Stepwise redesign of a minibinder against an HPr domain-containing protein

The target was an HPr domain-containing protein from Alphaproteobacteria, and the binder was a 72-residue minibinder.

Target sequence: MSDTQPTGSPNAQGADGPLTRELQIVNKKGLHARASAKFVQCVERFQSQVTVTRANETVGGTSIMGLMMLAAAPGTTITVVAKGKDAAQAMDAIAALVSGRFGEEE

Starting binder sequence: SRKEEKEEELEKLLDAMEDFVRFIRDEFAANKDGDEISPSTLKLIREFQKEFNKNVKKIIKLEKEIEEEEED

Predicted complex (target, then binder):
Amino acid sequence: MSDTQPTGSPNAQGADGPLTRELQIVNKKGLHARASAKFVQCVERFQSQVTVTRANETVGGTSIMGLMMLAAAPGTTITVVAKGKDAAQAMDAIAALVSGRFGEEE
Amino acid sequence: SRKEEKEEELEKLLDAMEDFVRFIRDEFAANKDGDEISPSTLKLIREFQKEFNKNVKKIIKLEKEIEEEEED
Repeated sequence: MSDTQPTGSPNAQGADGPLTRELQIVNKKGLHARASAKFVQCVERFQSQVTVTRANETVGGTSIMGLMMLAAAPGTTITVVAKGKDAAQAMDAIAALVSGRFGEEE
Repeated sequence: SRKEEKEEELEKLLDAMEDFVRFIRDEFAANKDGDEISPSTLKLIREFQKEFNKNVKKIIKLEKEIEEEEED
């Protein structure tokens, strides 16, 4: 038997979701217009439905206006839910985008 | 240059989106004590939302064009 499998291997069985993660906003301007546009562009690359929640307000992950209305400032936490056939890939990309300050220098 | 002109247009669109969101938030704050938003204000919001959506499409196009010029 040469097909050894690592224990606890992540696979696509949970990829349909819903997957939930809490991500901290770390860029200085928060979810302003450019960050929100980049968030939507990221989400639109995938075939999963994404929602974002802050302070009991939930918006669609493809709505730039909705994301801006959350007013997520630096240091606050947003809750992202992804559901769909590539939800794990979508969530990983979203987490990297947020932790990378949406590509902003600060 | 063409790249600088596209970046300037992009900044104008982003600024317009920030102004729109600020306007909406101010309208809701002024009405938070149970007041309803007037029908005329709702009509204005819907018209601004149409412009907002057009600006989103322009932003996506401009960002792609700026990236393509940088990759040369």

Every structure and every outcome described here was computed by a model; none was measured in an experiment.

The first step took the starting design as the current lead and introduced p.Leu10Ile + p.Phe20Tyr + p.Phe52Tyr + p.Ile60Leu. Our model estimated that this set diminished binding. In the lead, the binder's Phe20 on helix 1 lay against the target's Met65, and Phe52 on helix 2 covered the target's Ile64 and Met65. Leu10 and Ile60 made only slight contact, with the target's Arg34 and Gln41. The variant could not be placed reliably on the target, so its new contacts are unknown and no single mutation can be blamed. The starting design remained the lead.

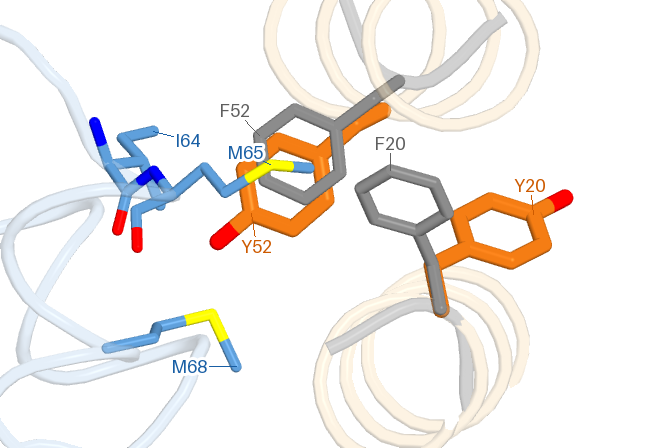
Close-up of p.Phe52Tyr and p.Phe20Tyr, with the old side chains in gray, the new ones in orange and the target's Ile64, Met65 and Met68 in blue. Each close-up shows one of several predicted models, with close polar atoms joined by dashes; a bond that most other predictions lack is treated as absent in the text.

The next step combined p.Leu10Asp + p.Glu18Asp + p.Val56Ile + p.Glu63Lys. With these in place, predicted binding to the target was weaker than for the current lead. Glu18 had hydrogen-bonded to the backbone of the target's Ala33, Val56 had rested on the target's Ile64, and Glu63 had formed a salt bridge with the target's Arg34. No dependable pose was obtained for the variant. One plausible factor is that Lys63 set a positive charge near the positively charged Arg34. The lead was unchanged.

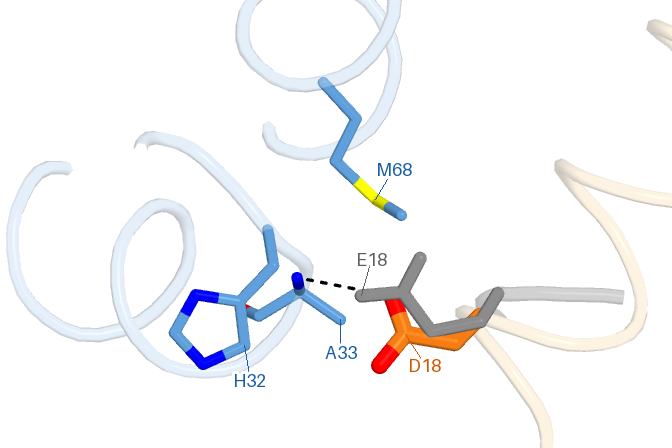
Close-up of p.Glu18Asp, with the target's His32, Ala33 and Met68.

A smaller change was then made to the binder: p.Glu11Asp + p.Phe52His. The predicted outcome for binding was a decline. Glu11, on helix 1, had paired with the target's Arg34, and Phe52 had covered the target's Ile64 and Met65. The model again gave no trustworthy placement, so the contacts do not show which mutation mattered. The starting design was still the lead.

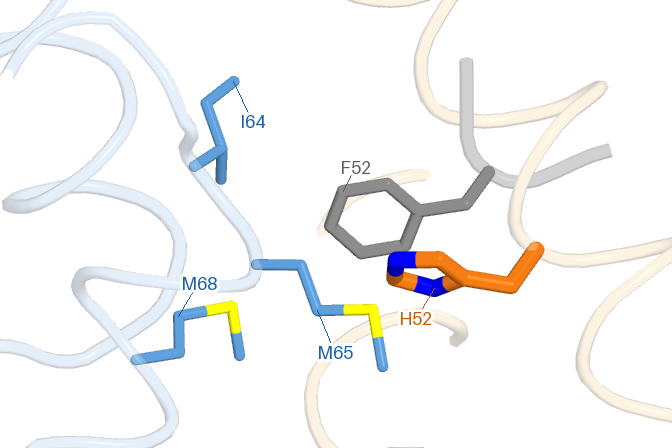
Close-up of p.Phe52His, with the target's Ile64, Met65 and Met68.

The following step paired p.Phe52His + p.Glu63Met. Once these were introduced, the binder became a much tighter one by prediction. His52 kept its contact with the target's Met65 but lost Ile64. Met63 gave up the salt bridge to the target's Arg34 and lay instead against the target's Ala37 and Lys38. A likely reason is that methionine's long, nonpolar chain suited Ala37 and the hydrocarbon part of Lys38. The two mutations were not separated, so neither can claim the gain. This variant became the current lead.

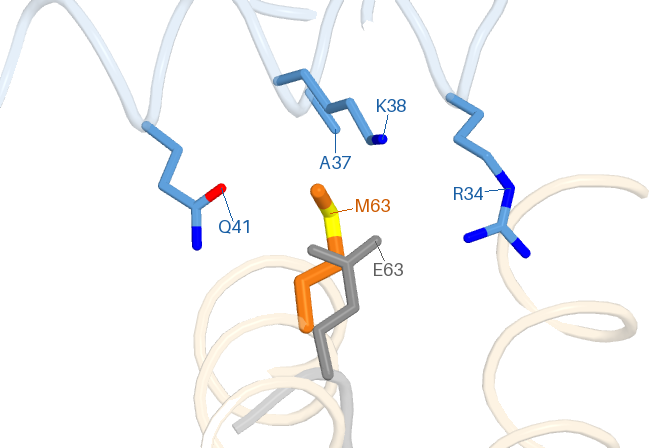
Close-up of p.Glu63Met, with the target's Arg34, Ala37, Lys38 and Gln41.

Next came a single mutation, p.Ile60Leu. Our model estimated that it improved binding. Ile60, on helix 2, had only grazed the target's Ala37, Val40, Gln41, Glu44 and Ile64, whereas Leu60 settled firmly against Val40 and Ile64. The two side chains are equally greasy and equal in size, so the difference probably lay in leucine's shape. Because nothing else was changed, the gain belongs to this mutation. The variant became the lead.

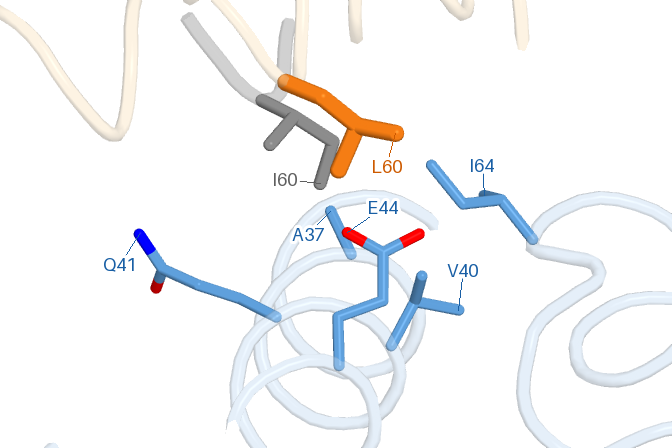
Close-up of p.Ile60Leu, with the target's Ala37, Val40, Gln41, Glu44 and Ile64.

The step after that introduced p.Gln49Thr + p.Val56Ser. With both in place, predicted binding was stronger than for the current lead. Gln49 had no lasting contact with the target, and Thr49 made only a slight one with Met65. Ser56 still rested on the target's Ile64, as Val56 had. Elsewhere, the binder's Val21 picked up the target's Met69. These small shifts do not clearly explain the gain, which the two mutations share. The variant was carried forward as the lead.

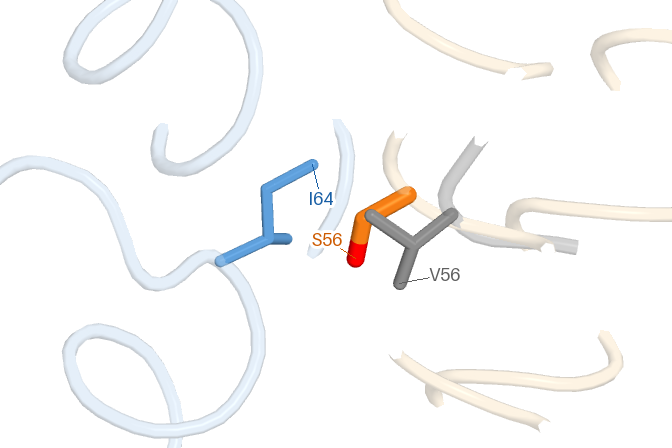
Close-up of p.Val56Ser, with the target's Ile64.

Another change was made on helix 2: p.Ser56His + p.Glu67Asp. The predicted outcome was a decline. On paper little was lost: His56 still lay against the target's Ile64, and Asp67 kept the hydrogen bond that Glu67 had made to the target's Gln41. The much greater bulk of histidine over serine may have been unwelcome at position 56, but the contacts do not prove it. The lead stayed as it was.

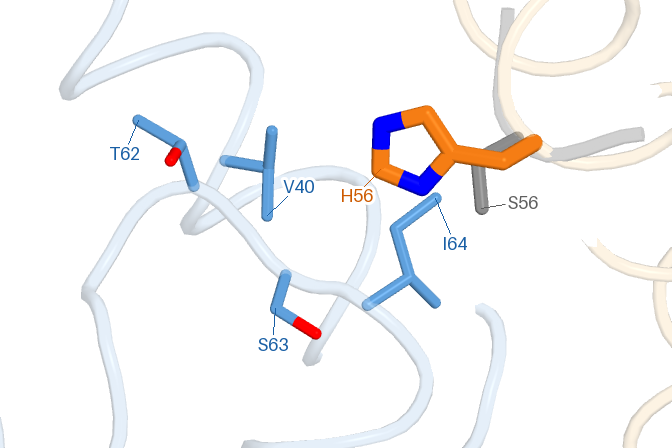
Close-up of p.Ser56His, with the target's Val40, Thr62, Ser63 and Ile64.

The next step turned to helix 1 with p.Leu14Tyr + p.Glu18Leu. Once these were introduced, the binder became a much weaker one by prediction. Tyr14 retained Leu14's contacts with the target's Ala33 and Arg34. Leu18 still touched the target's Met68, but it lost both the packing on Ala33 and the hydrogen bond to that residue's backbone. Leucine has no polar group with which to replace that bond, which probably contributed. The lead was kept.

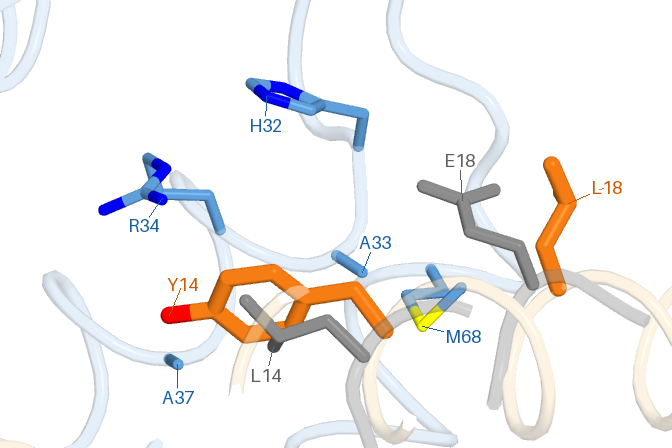
Close-up of p.Leu14Tyr and p.Glu18Leu, with the target's His32, Ala33, Arg34, Ala37 and Met68.

The step that followed tested p.Ile59Val + p.Lys64Tyr. Our model estimated that the pair greatly diminished binding. In the lead, Ile59 lay against the target's Ile64 and Lys64 brushed the target's Gln41. In the variant neither position held a lasting contact, and the whole binder sat differently on the target. Valine is shorter than isoleucine and may have reached the target less well, though the tyrosine could equally have caused the shift. The lead did not change.

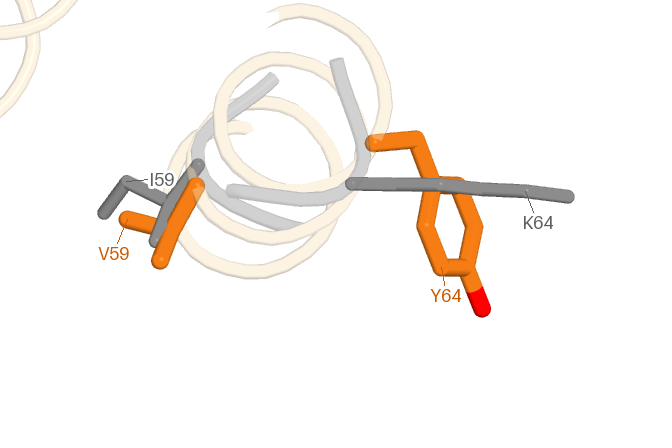
Close-up of p.Ile59Val and p.Lys64Tyr, with the old binder laid onto the new pose and no target residue close enough to be drawn.

Four mutations were then made together: p.Leu10Arg + p.Met17Phe + p.Met63Ile + p.Glu67Ala. With them in place, predicted binding was far weaker than for the current lead. Met17 had lain against the target's Ile64 and Met68, Met63 against Ala37, Lys38 and Gln41, and Glu67 had hydrogen-bonded to Gln41. The variant's pose was too uncertain to read. Alanine's side chain cannot form the bond that Glu67 made, which may be part of the cause. The lead was retained.

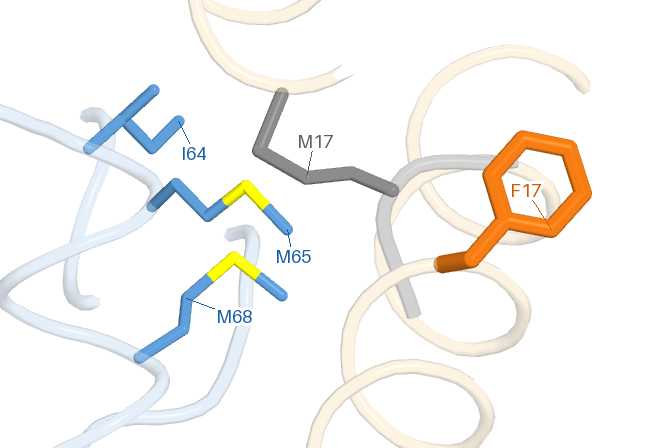
Close-up of p.Met17Phe, with the target's Ile64, Met65 and Met68.

A further change was made along helix 1: p.Leu10Ala + p.Glu11Met + p.Glu18Val + p.Val21Lys. The predicted outcome was a large decline. Glu18 had held the backbone of the target's Ala33, and Val21 had rested on the target's Met68 and Met69. None of the four new side chains kept a lasting contact, and the binder took up a different pose. Placing a charged lysine among methionines probably cost something, although the four effects cannot be told apart. The lead was unchanged.

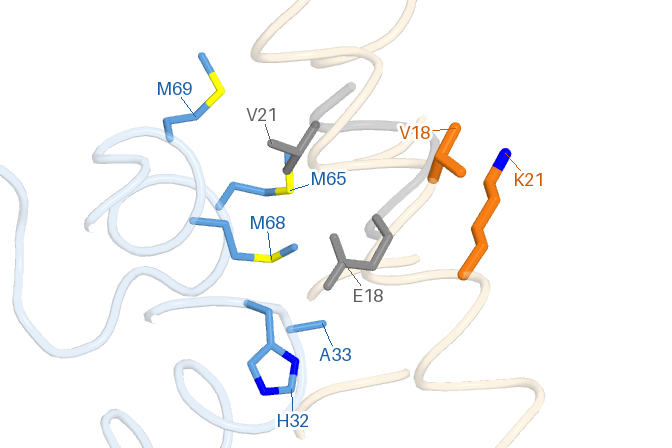
Close-up of p.Glu18Val and p.Val21Lys, with the target's His32, Ala33, Met65, Met68 and Met69.

The next step joined p.Arg25Phe + p.Asp72Gln. Once they were introduced, the binder became a tighter one by prediction. Arg25, on helix 1, had lain against the target's Met69; Phe25 kept that contact and added Ala71. Residue 72, at the chain's end, had no lasting contact before or after. A nonpolar ring probably suited this greasy patch better than a charged chain, though the pair was not separated. The variant became the current lead.

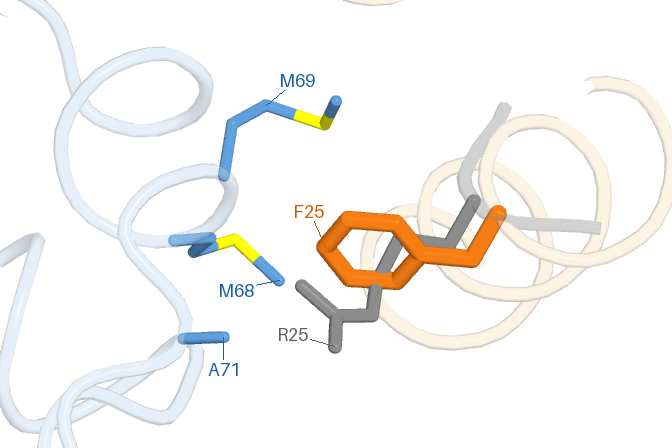
Close-up of p.Arg25Phe, with the target's Met68, Met69 and Ala71.

The same stretch of helix 1 was altered again with p.Phe25Leu + p.Phe28Asn + p.Ala30Lys + p.Lys32Ala. Our model estimated that the set improved binding. Leu25 held the target's Met69 but let go of Ala71, and Asn28 touched Met69 lightly where Phe28 had made no lasting contact. Positions 30 and 32 stayed clear of the target. Val21 gained the target's Met65, while Glu18 lost its packing on Ala33. Such a mixed picture does not explain the gain or assign it to one mutation. The variant became the lead.

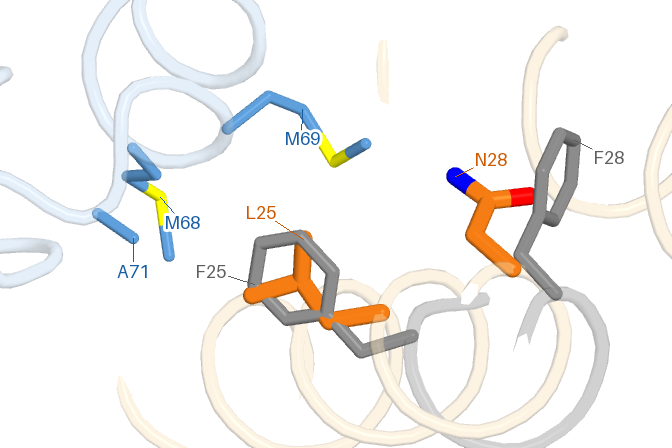
Close-up of p.Phe25Leu and p.Phe28Asn, with the target's Met68, Met69 and Ala71.

A single mutation followed on helix 2, p.Lys50Ala. With it in place, predicted binding was about the same as for the current lead. Neither Lys50 nor Ala50 had a lasting contact with the target, which fits the result, although Val21 lost its hold on the target's Met69. The lead was not replaced.

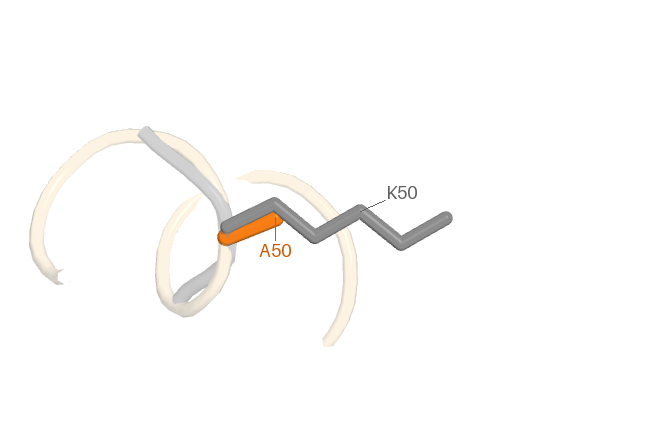
Close-up of p.Lys50Ala, with no target residue close enough to be drawn.

Next, a change was made on both helices: p.Phe20Trp + p.Glu67Asp. The predicted outcome was a decline. Phe20 had lain against the target's Met65; Trp20 did not, and Met17 and Val21 lost that same methionine. Asp67 kept its hydrogen bond to the target's Gln41, and Glu18 regained packing on Ala33. Tryptophan's extra size may have been too much for the space around Met65. The lead stood.

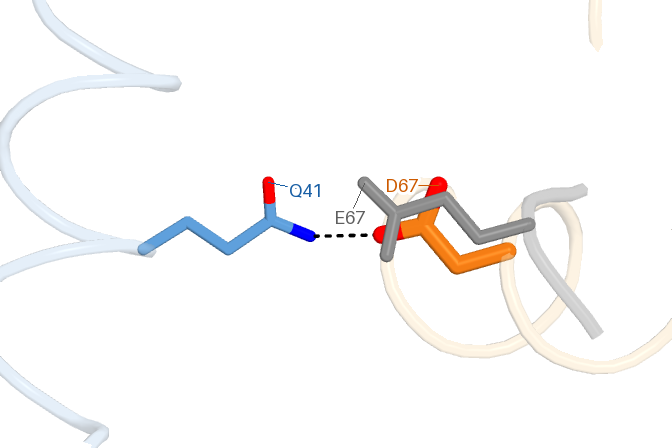
Close-up of p.Glu67Asp, with the target's Gln41.

The following step introduced p.Leu10Asp + p.Lys64Met. Once these were in place, the binder became a much weaker one by prediction. In the lead both positions sat at the margin, Leu10 just touching the target's Arg34 and Lys64 just touching Gln41. The model found no reliable pose for the variant, and such faint contacts do not account for so large a loss. The lead was kept.

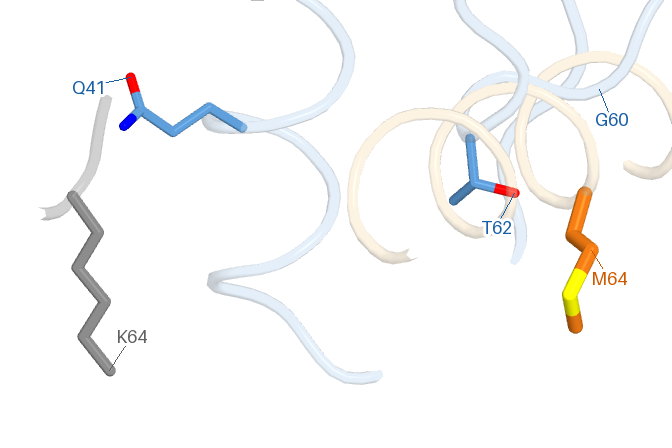
Close-up of p.Lys64Met, laid onto the earlier design's pose, with the target's Gln41, Gly60 and Thr62.

Four mutations came next: p.Glu18Asp + p.Phe20Ile + p.Phe23Tyr + p.Asn53Glu. Our model estimated that they did not appreciably change binding. Asp18 preserved the hydrogen bond to the backbone of the target's Ala33, as another acid could, but lost His32 and Met68. Ile20 lost the target's Met65, as did Met17 and Val21, and Ile59 lost Ile64, which His52 gained. Position 23 made no lasting contact, and position 53 only a slight one with Met65. Gains and losses may have offset one another. The lead remained.

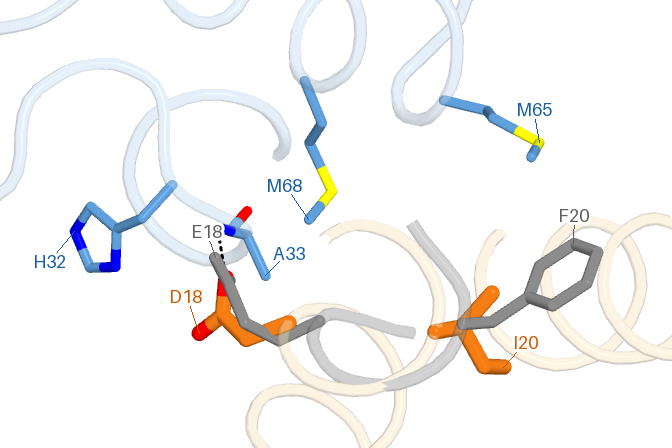
Close-up of p.Glu18Asp and p.Phe20Ile, with the target's His32, Ala33, Met65 and Met68.

Position 60 was then revisited alone with p.Leu60Tyr. With this mutation, predicted binding was weaker than for the current lead. Tyr60 still lay against the target's Val40 and Ile64 but lost Gln41, and the neighboring Ser56 lost Ile64. The larger, more polar tyrosine probably fitted this spot less well than leucine. The lead was unchanged.

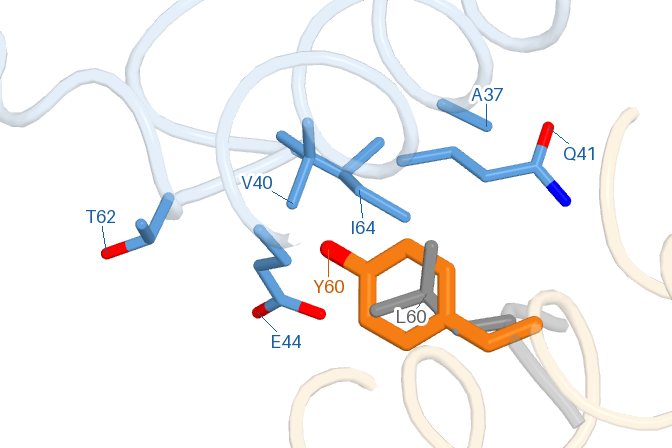
Close-up of p.Leu60Tyr, with the target's Ala37, Val40, Gln41, Glu44, Thr62 and Ile64.

One more change was made to the binder: p.Glu11Asp + p.Lys64Ala. The predicted outcome was no appreciable change. Asp11 kept the salt bridge to the target's Arg34, as expected of a side chain with the same charge, and Ala64 grazed the target's Gln41 much as Lys64 had. The lead was not replaced.

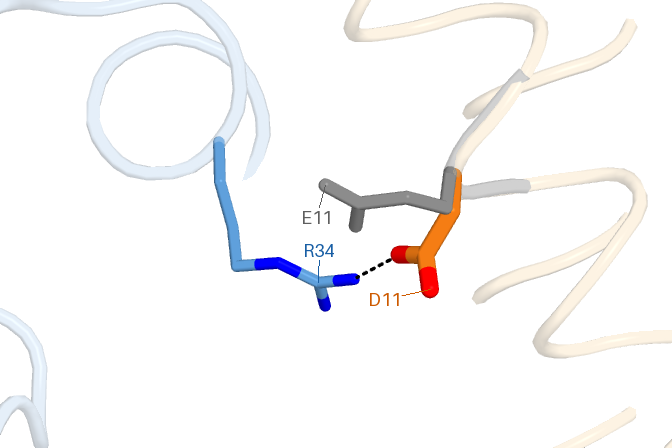
Close-up of p.Glu11Asp, with the target's Arg34.

The best design overall was therefore the one that arose from p.Phe25Leu + p.Phe28Asn + p.Ala30Lys + p.Lys32Ala, predicted to bind far better than the starting design.

Final binder sequence: SRKEEKEEELEKLLDAMEDFVRFILDENAKNADGDEISPSTLKLIREFTKEHNKNSKKILKLMKEIEEEEEQ

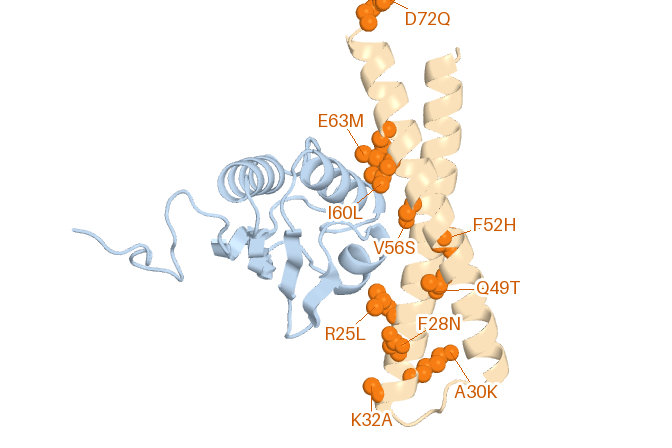
The whole final complex, with the target in pale blue, the binder in pale orange and the side chains that differ from the start shown as orange spheres.

Taken together, the predictions favored a binder that covers the target's greasy patch, Ile64, Met65, Met68 and Met69, with nonpolar side chains from both helices. In the final model Met17, Phe20, Val21, Ile24 and Leu25 did this from helix 1, and Ile59 and Leu60 from helix 2. The clearest lesson is at position 60, where single mutations favored leucine over both isoleucine and tyrosine. Position 25 appeared to prefer a nonpolar residue to arginine, and position 63 a methionine lying along Ala37 and Lys38, but both gains came in combinations. Small Ser56 was likewise favored only as part of a pair.

Around this patch, the predictions favored a few well-placed acids. Glu18 held the backbone of Ala33; leucine and valine there accompanied large losses, while aspartate appeared once in a weaker set and once in a neutral one. Glu7 and Glu11 paired with Arg34 in the final model, and aspartate at position 11 could keep that bridge. Glu67 bonded to Gln41 and is best left alone, since every set that altered it was predicted to be weaker. Leu10 also merits caution for the same reason, though its own contact was slight. What the predictions advise against is a charge at position 21, an oversized ring at position 20 and disturbance of Ile59, each with the reservation that it was tested only alongside other mutations.